Q: What surface of the target does the binder cover?

A: A largely helical face of a Streptomyces DUF4303 domain-containing protein, with adjoining loops and a short strand. The binder is a 90-residue, three-helix minibinder. All structures and binding effects here are calculated and would need testing in the laboratory.

Q: These are the starting sequences.

Target: MGIHEAADDVLRRCASASFSEAADLYVALSLGRLYWPETRLVNGAVFLALNPGDAEEIERRVAAWNESGAMTWSQFVDSFNAFDIRYLFAQWPGYPEALEEAEMFLAQLLLEAWTAKLRSDFPDRAFSVELDDDIESDGPRILVRQTRIGQ

Binder: MSEEKKFMDKVLDEVLKDIKEFKKKVKKDFKEMKDPGGKEILVAKYGNKLNAMKFSVNLLGHLSKLDKKQSKKYIKALEIIEDLKEEFIN

This is the structural model for those sequences.
Amino acid sequence: MGIHEAADDVLRRCASASFSEAADLYVALSLGRLYWPETRLVNGAVFLALNPGDAEEIERRVAAWNESGAMTWSQFVDSFNAFDIRYLFAQWPGYPEALEEAEMFLAQLLLEAWTAKLRSDFPDRAFSVELDDDIESDGPRILVRQTRIGQ
Amino acid sequence: MSEEKKFMDKVLDEVLKDIKEFKKKVKKDFKEMKDPGGKEILVAKYGNKLNAMKFSVNLLGHLSKLDKKQSKKYIKALEIIEDLKEEFIN
Repeated sequence: MGIHEAADDVLRRCASASFSEAADLYVALSLGRLYWPETRLVNGAVFLALNPGDAEEIERRVAAWNESGAMTWSQFVDSFNAFDIRYLFAQWPGYPEALEEAEMFLAQLLLEAWTAKLRSDFPDRAFSVELDDDIESDGPRILVRQTRIGQ
Repeated sequence: MSEEKKFMDKVLDEVLKDIKEFKKKVKKDFKEMKDPGGKEILVAKYGNKLNAMKFSVNLLGHLSKLDKKQSKKYIKALEIIEDLKEEFIN
């Protein structure tokens, strides 16, 4: 039914075919999923899912969450919507001197794409999609914050 | 062995090395966590990192044709990530 569900079926078939003529299609669909990610509304909050199956994983973890832990609901939601650019591409072969420039360029593209995707999926909500370079992070990361998180 | 194949062998070996080191760090942190609710903080710290690493390893595995030995390394890398997620995150 949804575009991500259809794309996930193709991705699974491409992965099963492994090393086949579908390798470039697998790469294209995977990058499409990065720039136009699946979103899921869970317990009043919106989450981004990078991989097939991640949205269902988020649902399971939210169902297991409770307020007696170390985090508020808002902190929990934010932790699931913080994405370290370096881990998305840490295993990508490339030239070391170009890596930081590429990370920042990709981060800027993702900021715009994710803002548009969130607005498209949830036009009645407000989101901020911001670049953060916290001292504890491994390079730049993207934070998706929202004001209407329910509970 | 072609230069493309030698390059991919090196990349896959480095990916496996990095993932194995990351596995040690994750296991150490969870083992040493004693605070009530502290494991929830570690889940938040590592959950999305593991999902991002899964994304990048999958992408790498499909950037060129892998031979049988390379495919086993790629599959091993994914297995380590999934095992960490199942043991500590999910």

Taking that binder as the baseline, what do its substitutions p.Glu40Lys, p.Ala44Gly and p.Leu63Gln do?

A: Glu40 hydrogen-bonds to target Trp65 and the Ala70 backbone, while Ala44 and Leu63 touch target Met71 and Val27. The mutant is predicted to bind far more weakly, and cannot be placed reliably. Glycine may loosen the second helix, though no single cause is isolated.

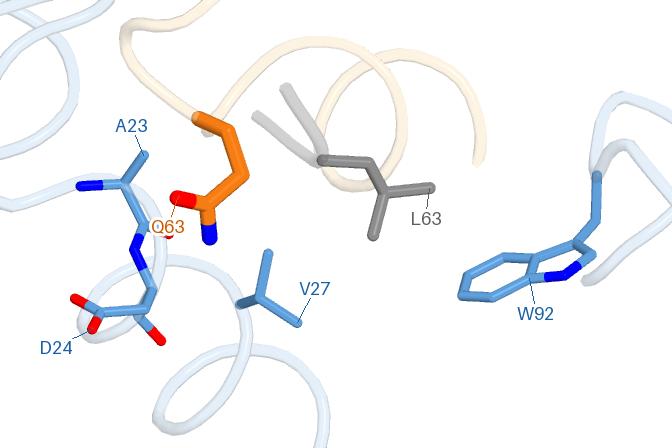
p.Leu63Gln is overlaid on the baseline pose near target Val27 and Trp92, with the old side chain gray, the new orange and target residues blue. Only one of the repeated predictions is pictured each time, with dashes for its possible hydrogen bonds; some don't hold up in repeat predictions, and the text doesn't count them.

Q: What about p.Val11Ile, p.Lys49Glu, p.Phe55Trp and p.Lys85Arg?

A: Val11 touches target Pro93, and Phe55 target Ser30, Leu34 and Leu88. Lys49 and Lys85 form salt bridges with target Asp84 and Glu57. This mutant comes out far behind in the prediction, its pose uncertain. Glu49 plausibly repels target Asp84.

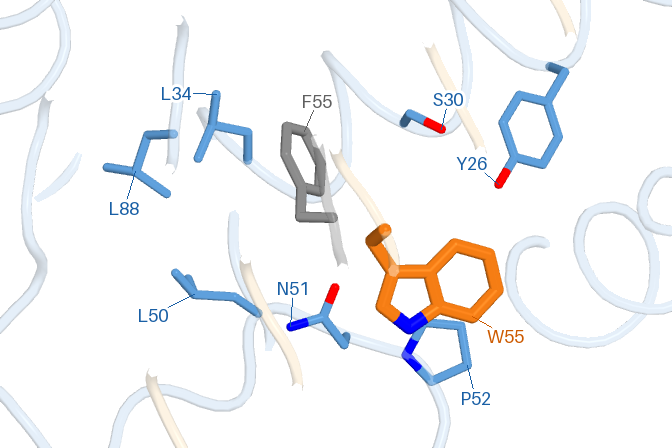
p.Phe55Trp is shown with target Ser30, Leu34 and Leu88.

Q: And p.Phe7Glu, p.Glu40Asn and p.Asn58Gly?

A: Phe7 rests on target Pro93, Glu40 bonds to target Trp65, and Asn58 grazes target Tyr26. The set is predicted to weaken binding. Without a trustworthy pose, lost aromatic packing and a more flexible helix are only guesses.

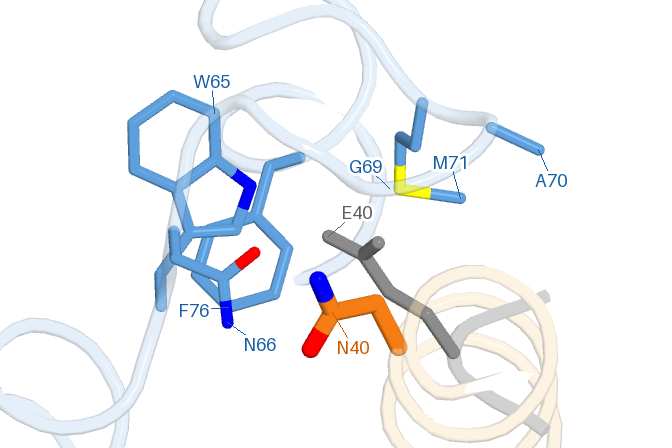
p.Glu40Asn is shown with target Trp65, Ala70 and Met71.

Q: How do p.Phe55Ile, p.Leu59Val and p.Leu66Phe fare?

A: Phe55 lies against target Leu34 and Leu88, Leu59 meets target Val27, and Leu66 has no lasting partner. The mutant is inferior by the score and finds no dependable placement. Smaller side chains may underfill this hydrophobic patch.

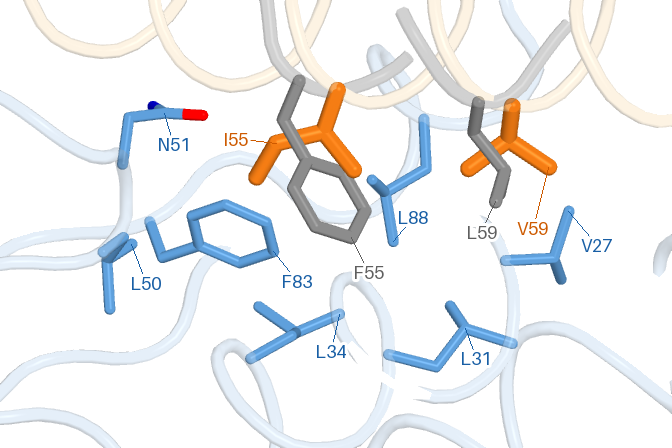
p.Phe55Ile and p.Leu59Val are shown with target Val27, Leu34 and Leu88.

Q: What follows from p.Ala44Ile, p.Asn48Ile, p.Ala52Gly and p.Phe55Tyr?

A: Ala44 touches target Met71, and Asn48 hydrogen-bonds to the target backbone at Phe80 and Ala82. Ala52 and Phe55 share target Leu88. The combination is predicted to be harmful, leaving the pose unresolved. Isoleucine's side chain cannot supply Asn48's hydrogen bonds, which may contribute.

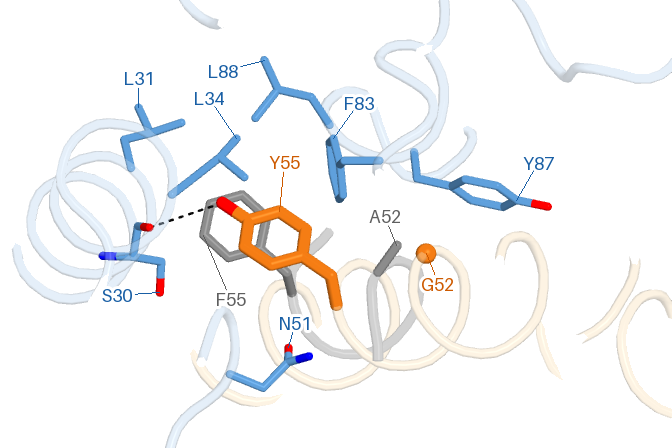
p.Phe55Tyr and p.Ala52Gly are shown with target Leu34, Tyr87 and Leu88.

Q: Consider p.Lys54Pro, p.Leu60Val, p.His62Tyr and p.Lys65Met.

A: Lys54 contacts target Asn51 and His62 target Tyr26; the other two make no consistent contact. Predicted binding is much weaker, with no credible pose. Proline probably disrupts the middle of the second helix.

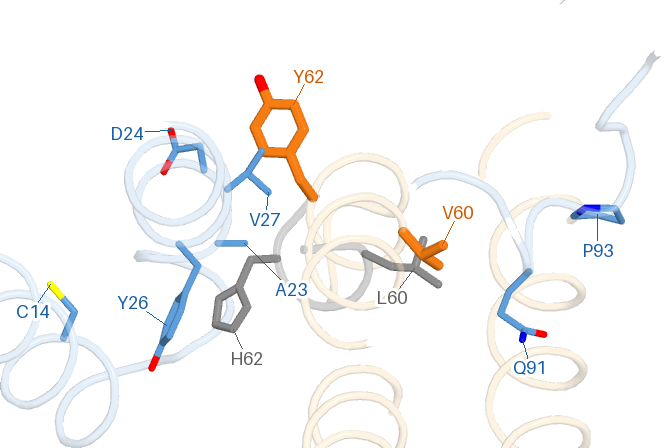
p.His62Tyr and p.Leu60Val are shown with target Tyr26, Val27 and Gln91.

Q: What of p.Met53Ser, p.Leu59Glu and p.His62Phe?

A: The old residues lean on target Tyr87, Val27 and Tyr26, respectively. By the score the mutant is greatly inferior, and its position is unclear. Making two hydrophobic contact residues polar could be responsible.

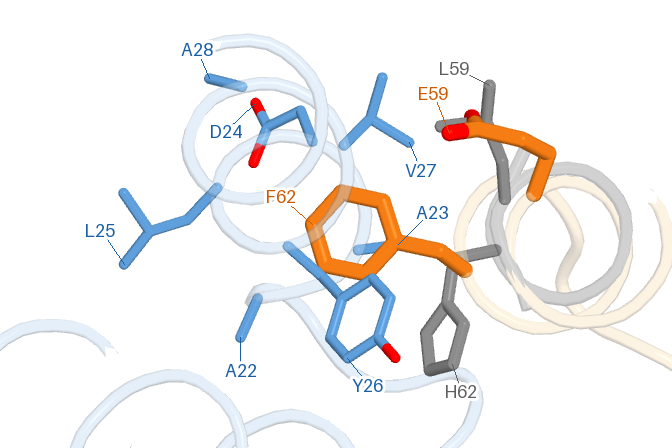
p.His62Phe and p.Leu59Glu are overlaid on the baseline pose near target Tyr26 and Val27.

Q: How about p.Val15Thr, p.Lys49Arg and p.Leu59Ile?

A: Val15 touches target Gln91, Lys49 target Asp84 and Tyr87, and Leu59 target Val27. The mutant comes out ahead in the prediction and becomes the baseline. Arg49 keeps the salt bridge and packing, Ile59 shifts to target Ser30, and Thr15 loses steady contact. Arginine's broad charged group may suit the aspartate, but the contacts do not clearly explain the gain.

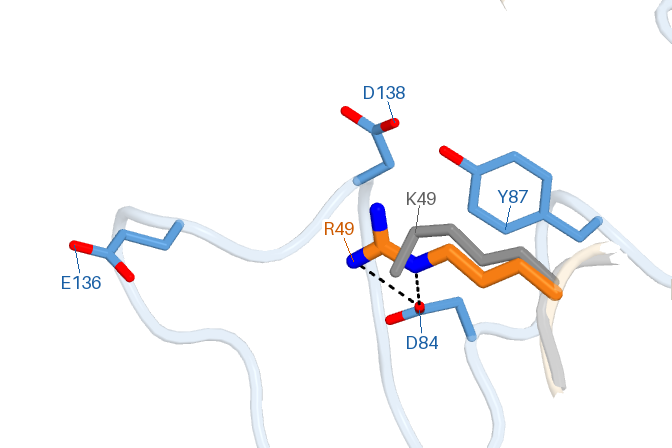
p.Lys49Arg is shown with target Asp84, Tyr87 and Asp138.

Q: What happens with p.Thr15Tyr, p.Phe55Gln, p.Asn58Ile and p.Lys65Phe?

A: Thr15 has no regular partner, Phe55 covers target Leu34 and Leu88, and Asn58 and Lys65 touch target Tyr26 and Phe19. These substitutions are predicted to weaken binding sharply, and no reliable complex emerges. Polar glutamine probably suits those leucines poorly.

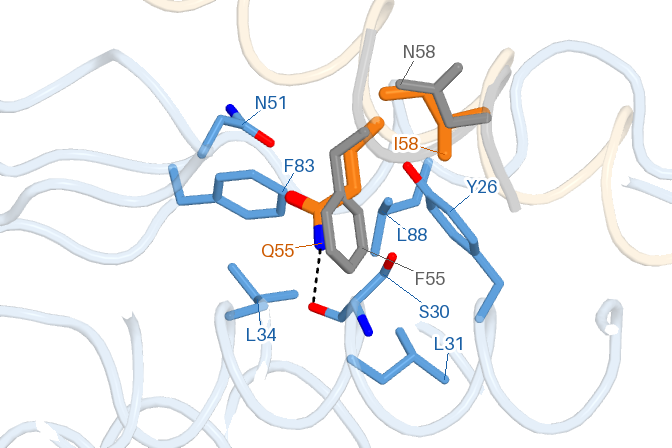
p.Phe55Gln and p.Asn58Ile are shown with target Tyr26, Leu34 and Leu88.

Q: And p.Glu14Ser, p.Asp18Phe, p.Glu40Leu and p.Ala44Asn?

A: Glu14 makes no stable contact, and Asp18 brushes target Gln91. Glu40 bonds to the target's Ala70 backbone and, like Ala44, touches target Met71. The mutant is predicted to bind far more tightly, so all four enter the baseline.

Ser14 reaches target Pro93, Phe18 covers target Tyr87 and Ala90, and Leu40 nestles against target Trp65 and Met71. Asn44 hydrogen-bonds to target Arg61 and Ser79. Trading acidic side chains for hydrophobic packing and adding polar bonds plausibly both help, though their shares are unknown.

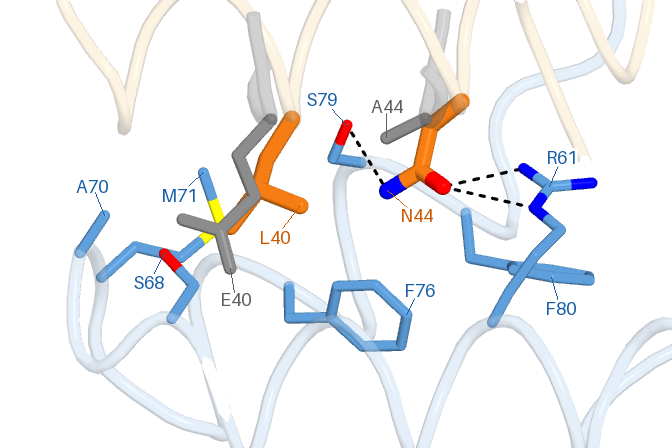
p.Glu40Leu and p.Ala44Asn are shown with target Arg61, Met71 and Ser79.

Q: What do p.Asn44Gln, p.Arg49Ile and p.His62Trp do?

A: Asn44 bonds to target Arg61 and Ser79, Arg49 to target Asp84 and Tyr87, and His62 touches target Phe19 and Tyr26. The prediction puts this mutant behind. Gln44 retains both partners, but Trp62 loses target Phe19, and Ile49 only packs against target Tyr87. The missing salt bridge is a likely cost.

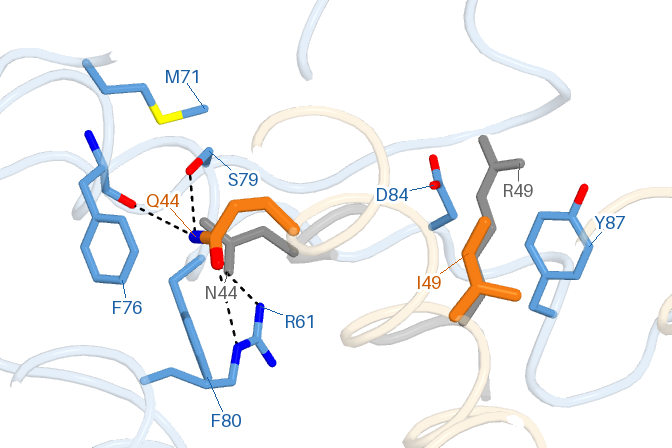
p.Asn44Gln and p.Arg49Ile are shown with target Arg61, Ser79, Asp84 and Tyr87.

Q: What about p.Val11Leu, p.Ala52Ser and p.His62Phe?

A: Val11 sits on target Pro93, Ala52 on target Tyr87 and Leu88, and His62 on target Phe19 and Tyr26. Weaker binding is predicted. Leu11 moves to target Trp92, while the others keep their partners. Serine's hydroxyl may sit badly in nonpolar surroundings, but the contacts offer no clear explanation.

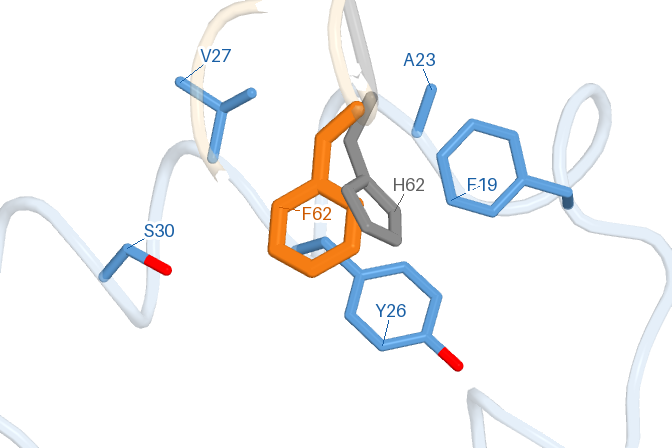
p.His62Phe is shown with target Phe19 and Tyr26.

Q: How do p.Ile19Val, p.Phe55Trp and p.Lys65Pro fare?

A: Ile19 lacks a steady partner, Phe55 contacts target Ser30, Leu31, Leu34 and Leu88, and Lys65 touches target Phe19. Together they are predicted to strengthen binding, and are carried forward.

Trp55 keeps that packing, reaches target Asn51 and hydrogen-bonds to the target's Ser30 backbone. Pro65, in a loop, retains target Phe19, and Arg49 gains a salt bridge to target Asp138. Tryptophan's larger ring and NH donor may explain the gain, suggesting that its earlier poor showing reflected accompanying substitutions such as p.Lys49Glu.

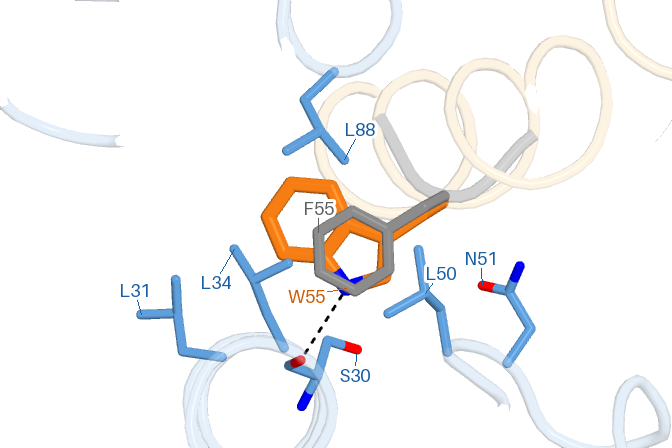
p.Phe55Trp is shown with target Ser30, Leu31, Leu34 and Asn51.

Q: Consider p.Ser14Glu, p.Arg49Leu and p.Trp55Met.

A: Ser14 and Trp55 bond to the target backbone at Gln91 and Ser30, and Arg49 pairs with target Asp84 and Asp138. The trio is predicted to be very harmful. Those polar links all vanish, and Met55 touches only target Leu34 and Leu88. Losses at three sites probably add up.

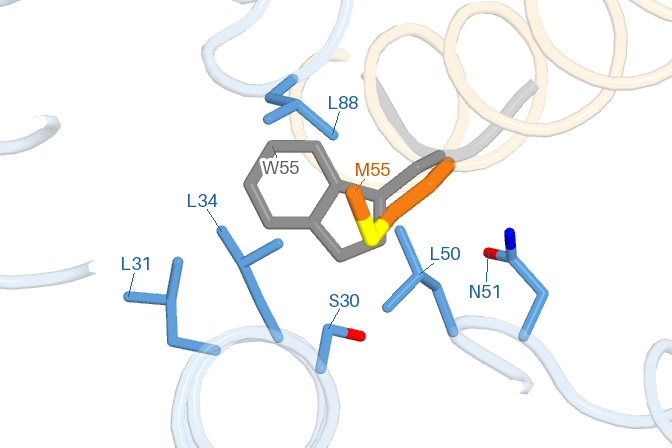
p.Trp55Met is shown with target Ser30, Leu34 and Leu88.

Q: And p.Ala52Gln, p.Trp55Phe and p.Ser64Thr?

A: Ala52 contacts target Tyr87 and Leu88, Trp55 spans target Ser30 to Leu88, and Ser64 skims target Phe19. The score rates the mutant inferior. Gln52 gains a bond to the target's Asp84 backbone, and Thr64 stays peripheral. Phe55 loses the bond to target Ser30 and contact with target Asn51, consistent with a preference for tryptophan.

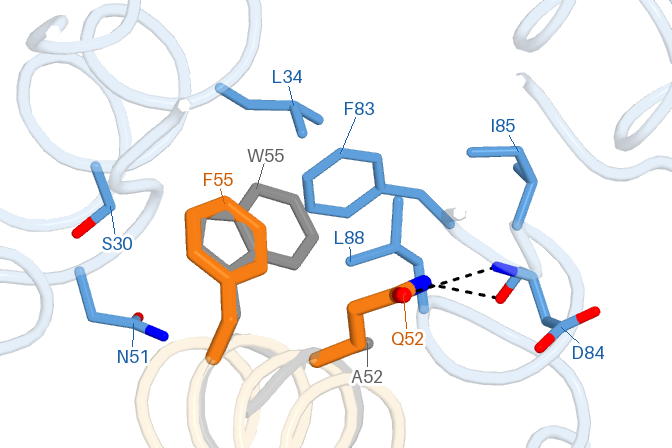
p.Trp55Phe and p.Ala52Gln are shown with target Ser30, Asn51, Asp84 and Leu88.

Q: What follows from p.Ser14Phe, p.Phe22Asn, p.Leu40Val and p.Asn58Tyr?

A: Ser14 bonds to target Gln91, Phe22 and Asn58 touch target Tyr87 and Tyr26, and Leu40 meets target Ala64, Trp65 and Met71. The mutant is predicted to bind much more weakly. Its pose shifts: Phe14 lies on target Pro93, Val40 loses target Trp65, and Asn22 and Tyr58 scarcely reach their tyrosines. Diminished packing against the target's aromatic rings may be why.

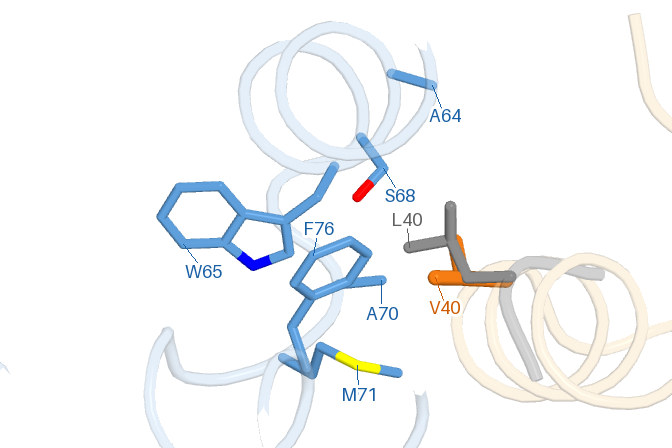
p.Leu40Val is shown with target Trp65, Met71 and Phe76.

Q: How about p.Lys45Gly, p.Asn51Leu, p.Lys85Arg and p.Ile89Trp?

A: Binder Asn51 hydrogen-bonds to target Glu57, which also pairs with Lys85. Lys45 grazes target Asp84 and Glu136, and Ile89 target Glu57 and Arg61. This one falls far behind in the prediction. Arg85 keeps the salt bridge and Trp89 meets target Arg61, but Leu51 loses the bond to target Glu57. That loss, a helix loosened by glycine, and Arg49's new proximity to target Arg141 could each contribute.

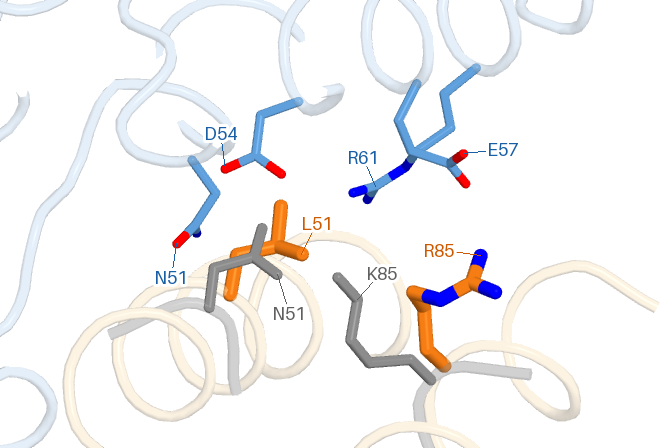
p.Asn51Leu and p.Lys85Arg are shown with target Asp54, Glu57 and Arg61.

Q: What of p.Val43Ala, p.Ile59Glu and p.Gly61Glu?

A: Val43 and Ile59 rest against target Arg61 and Ser30, and Gly61 lightly contacts target Phe19. The substitutions are predicted to weaken binding. Ala43's backbone and Glu59 now hydrogen-bond to those same partners, Glu61 remains marginal, and Arg49 loses target Asp138. The new bonds apparently fail to repay the lost packing and salt bridge.

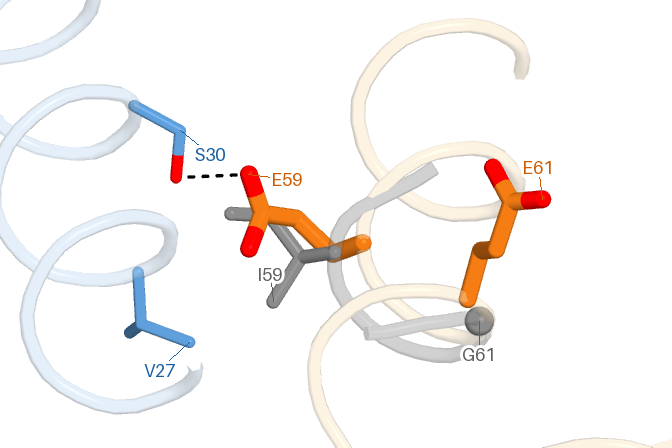
p.Ile59Glu and p.Gly61Glu are shown with target Val27 and Ser30.

Q: Which design is best overall?

A: The baseline carrying p.Glu14Ser, p.Val15Thr, p.Asp18Phe, p.Ile19Val, p.Glu40Leu, p.Ala44Asn, p.Lys49Arg, p.Phe55Trp, p.Leu59Ile and p.Lys65Pro. It is predicted to bind far more tightly than the start, with a confidently modelled interface.

Its sequence is: MSEEKKFMDKVLDSTLKFVKEFKKKVKKDFKEMKDPGGKLILVNKYGNRLNAMKWSVNILGHLSPLDKKQSKKYIKALEIIEDLKEEFIN

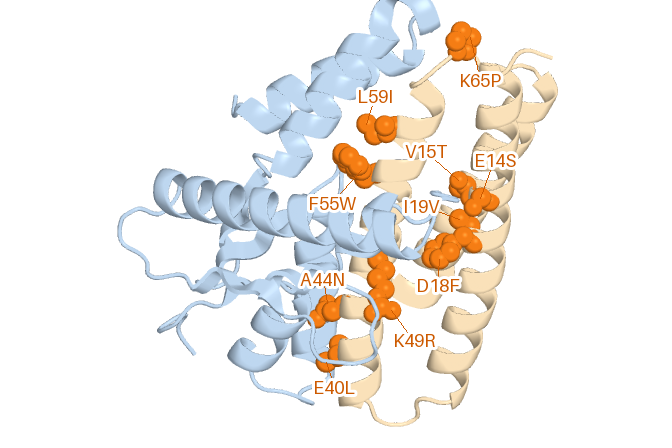
The final complex shows the target in pale blue, the binder in pale orange and side chains that differ from the start as orange spheres.

Q: What does this target want from a binder?

A: Substitutions came in groups, so individual preferences are inferred. The predictions favor a second helix with tryptophan at 55 over target Leu31, Leu34 and Leu88, leucine at 40 against target Trp65 and Met71, and arginine at 49 facing target Asp84 and Asp138. Asparagines at 44, 48 and 51 supply hydrogen bonds, while Ala52 and Ile59 provide nonpolar packing. On the first helix, they favor phenylalanines at 18 and 22 against target Tyr87, and serine at 14 beside target Gln91.

They disfavor acidic or hydrophobic replacements at 49, smaller side chains at 55, glutamate at 59, and new glycines or prolines within the second helix.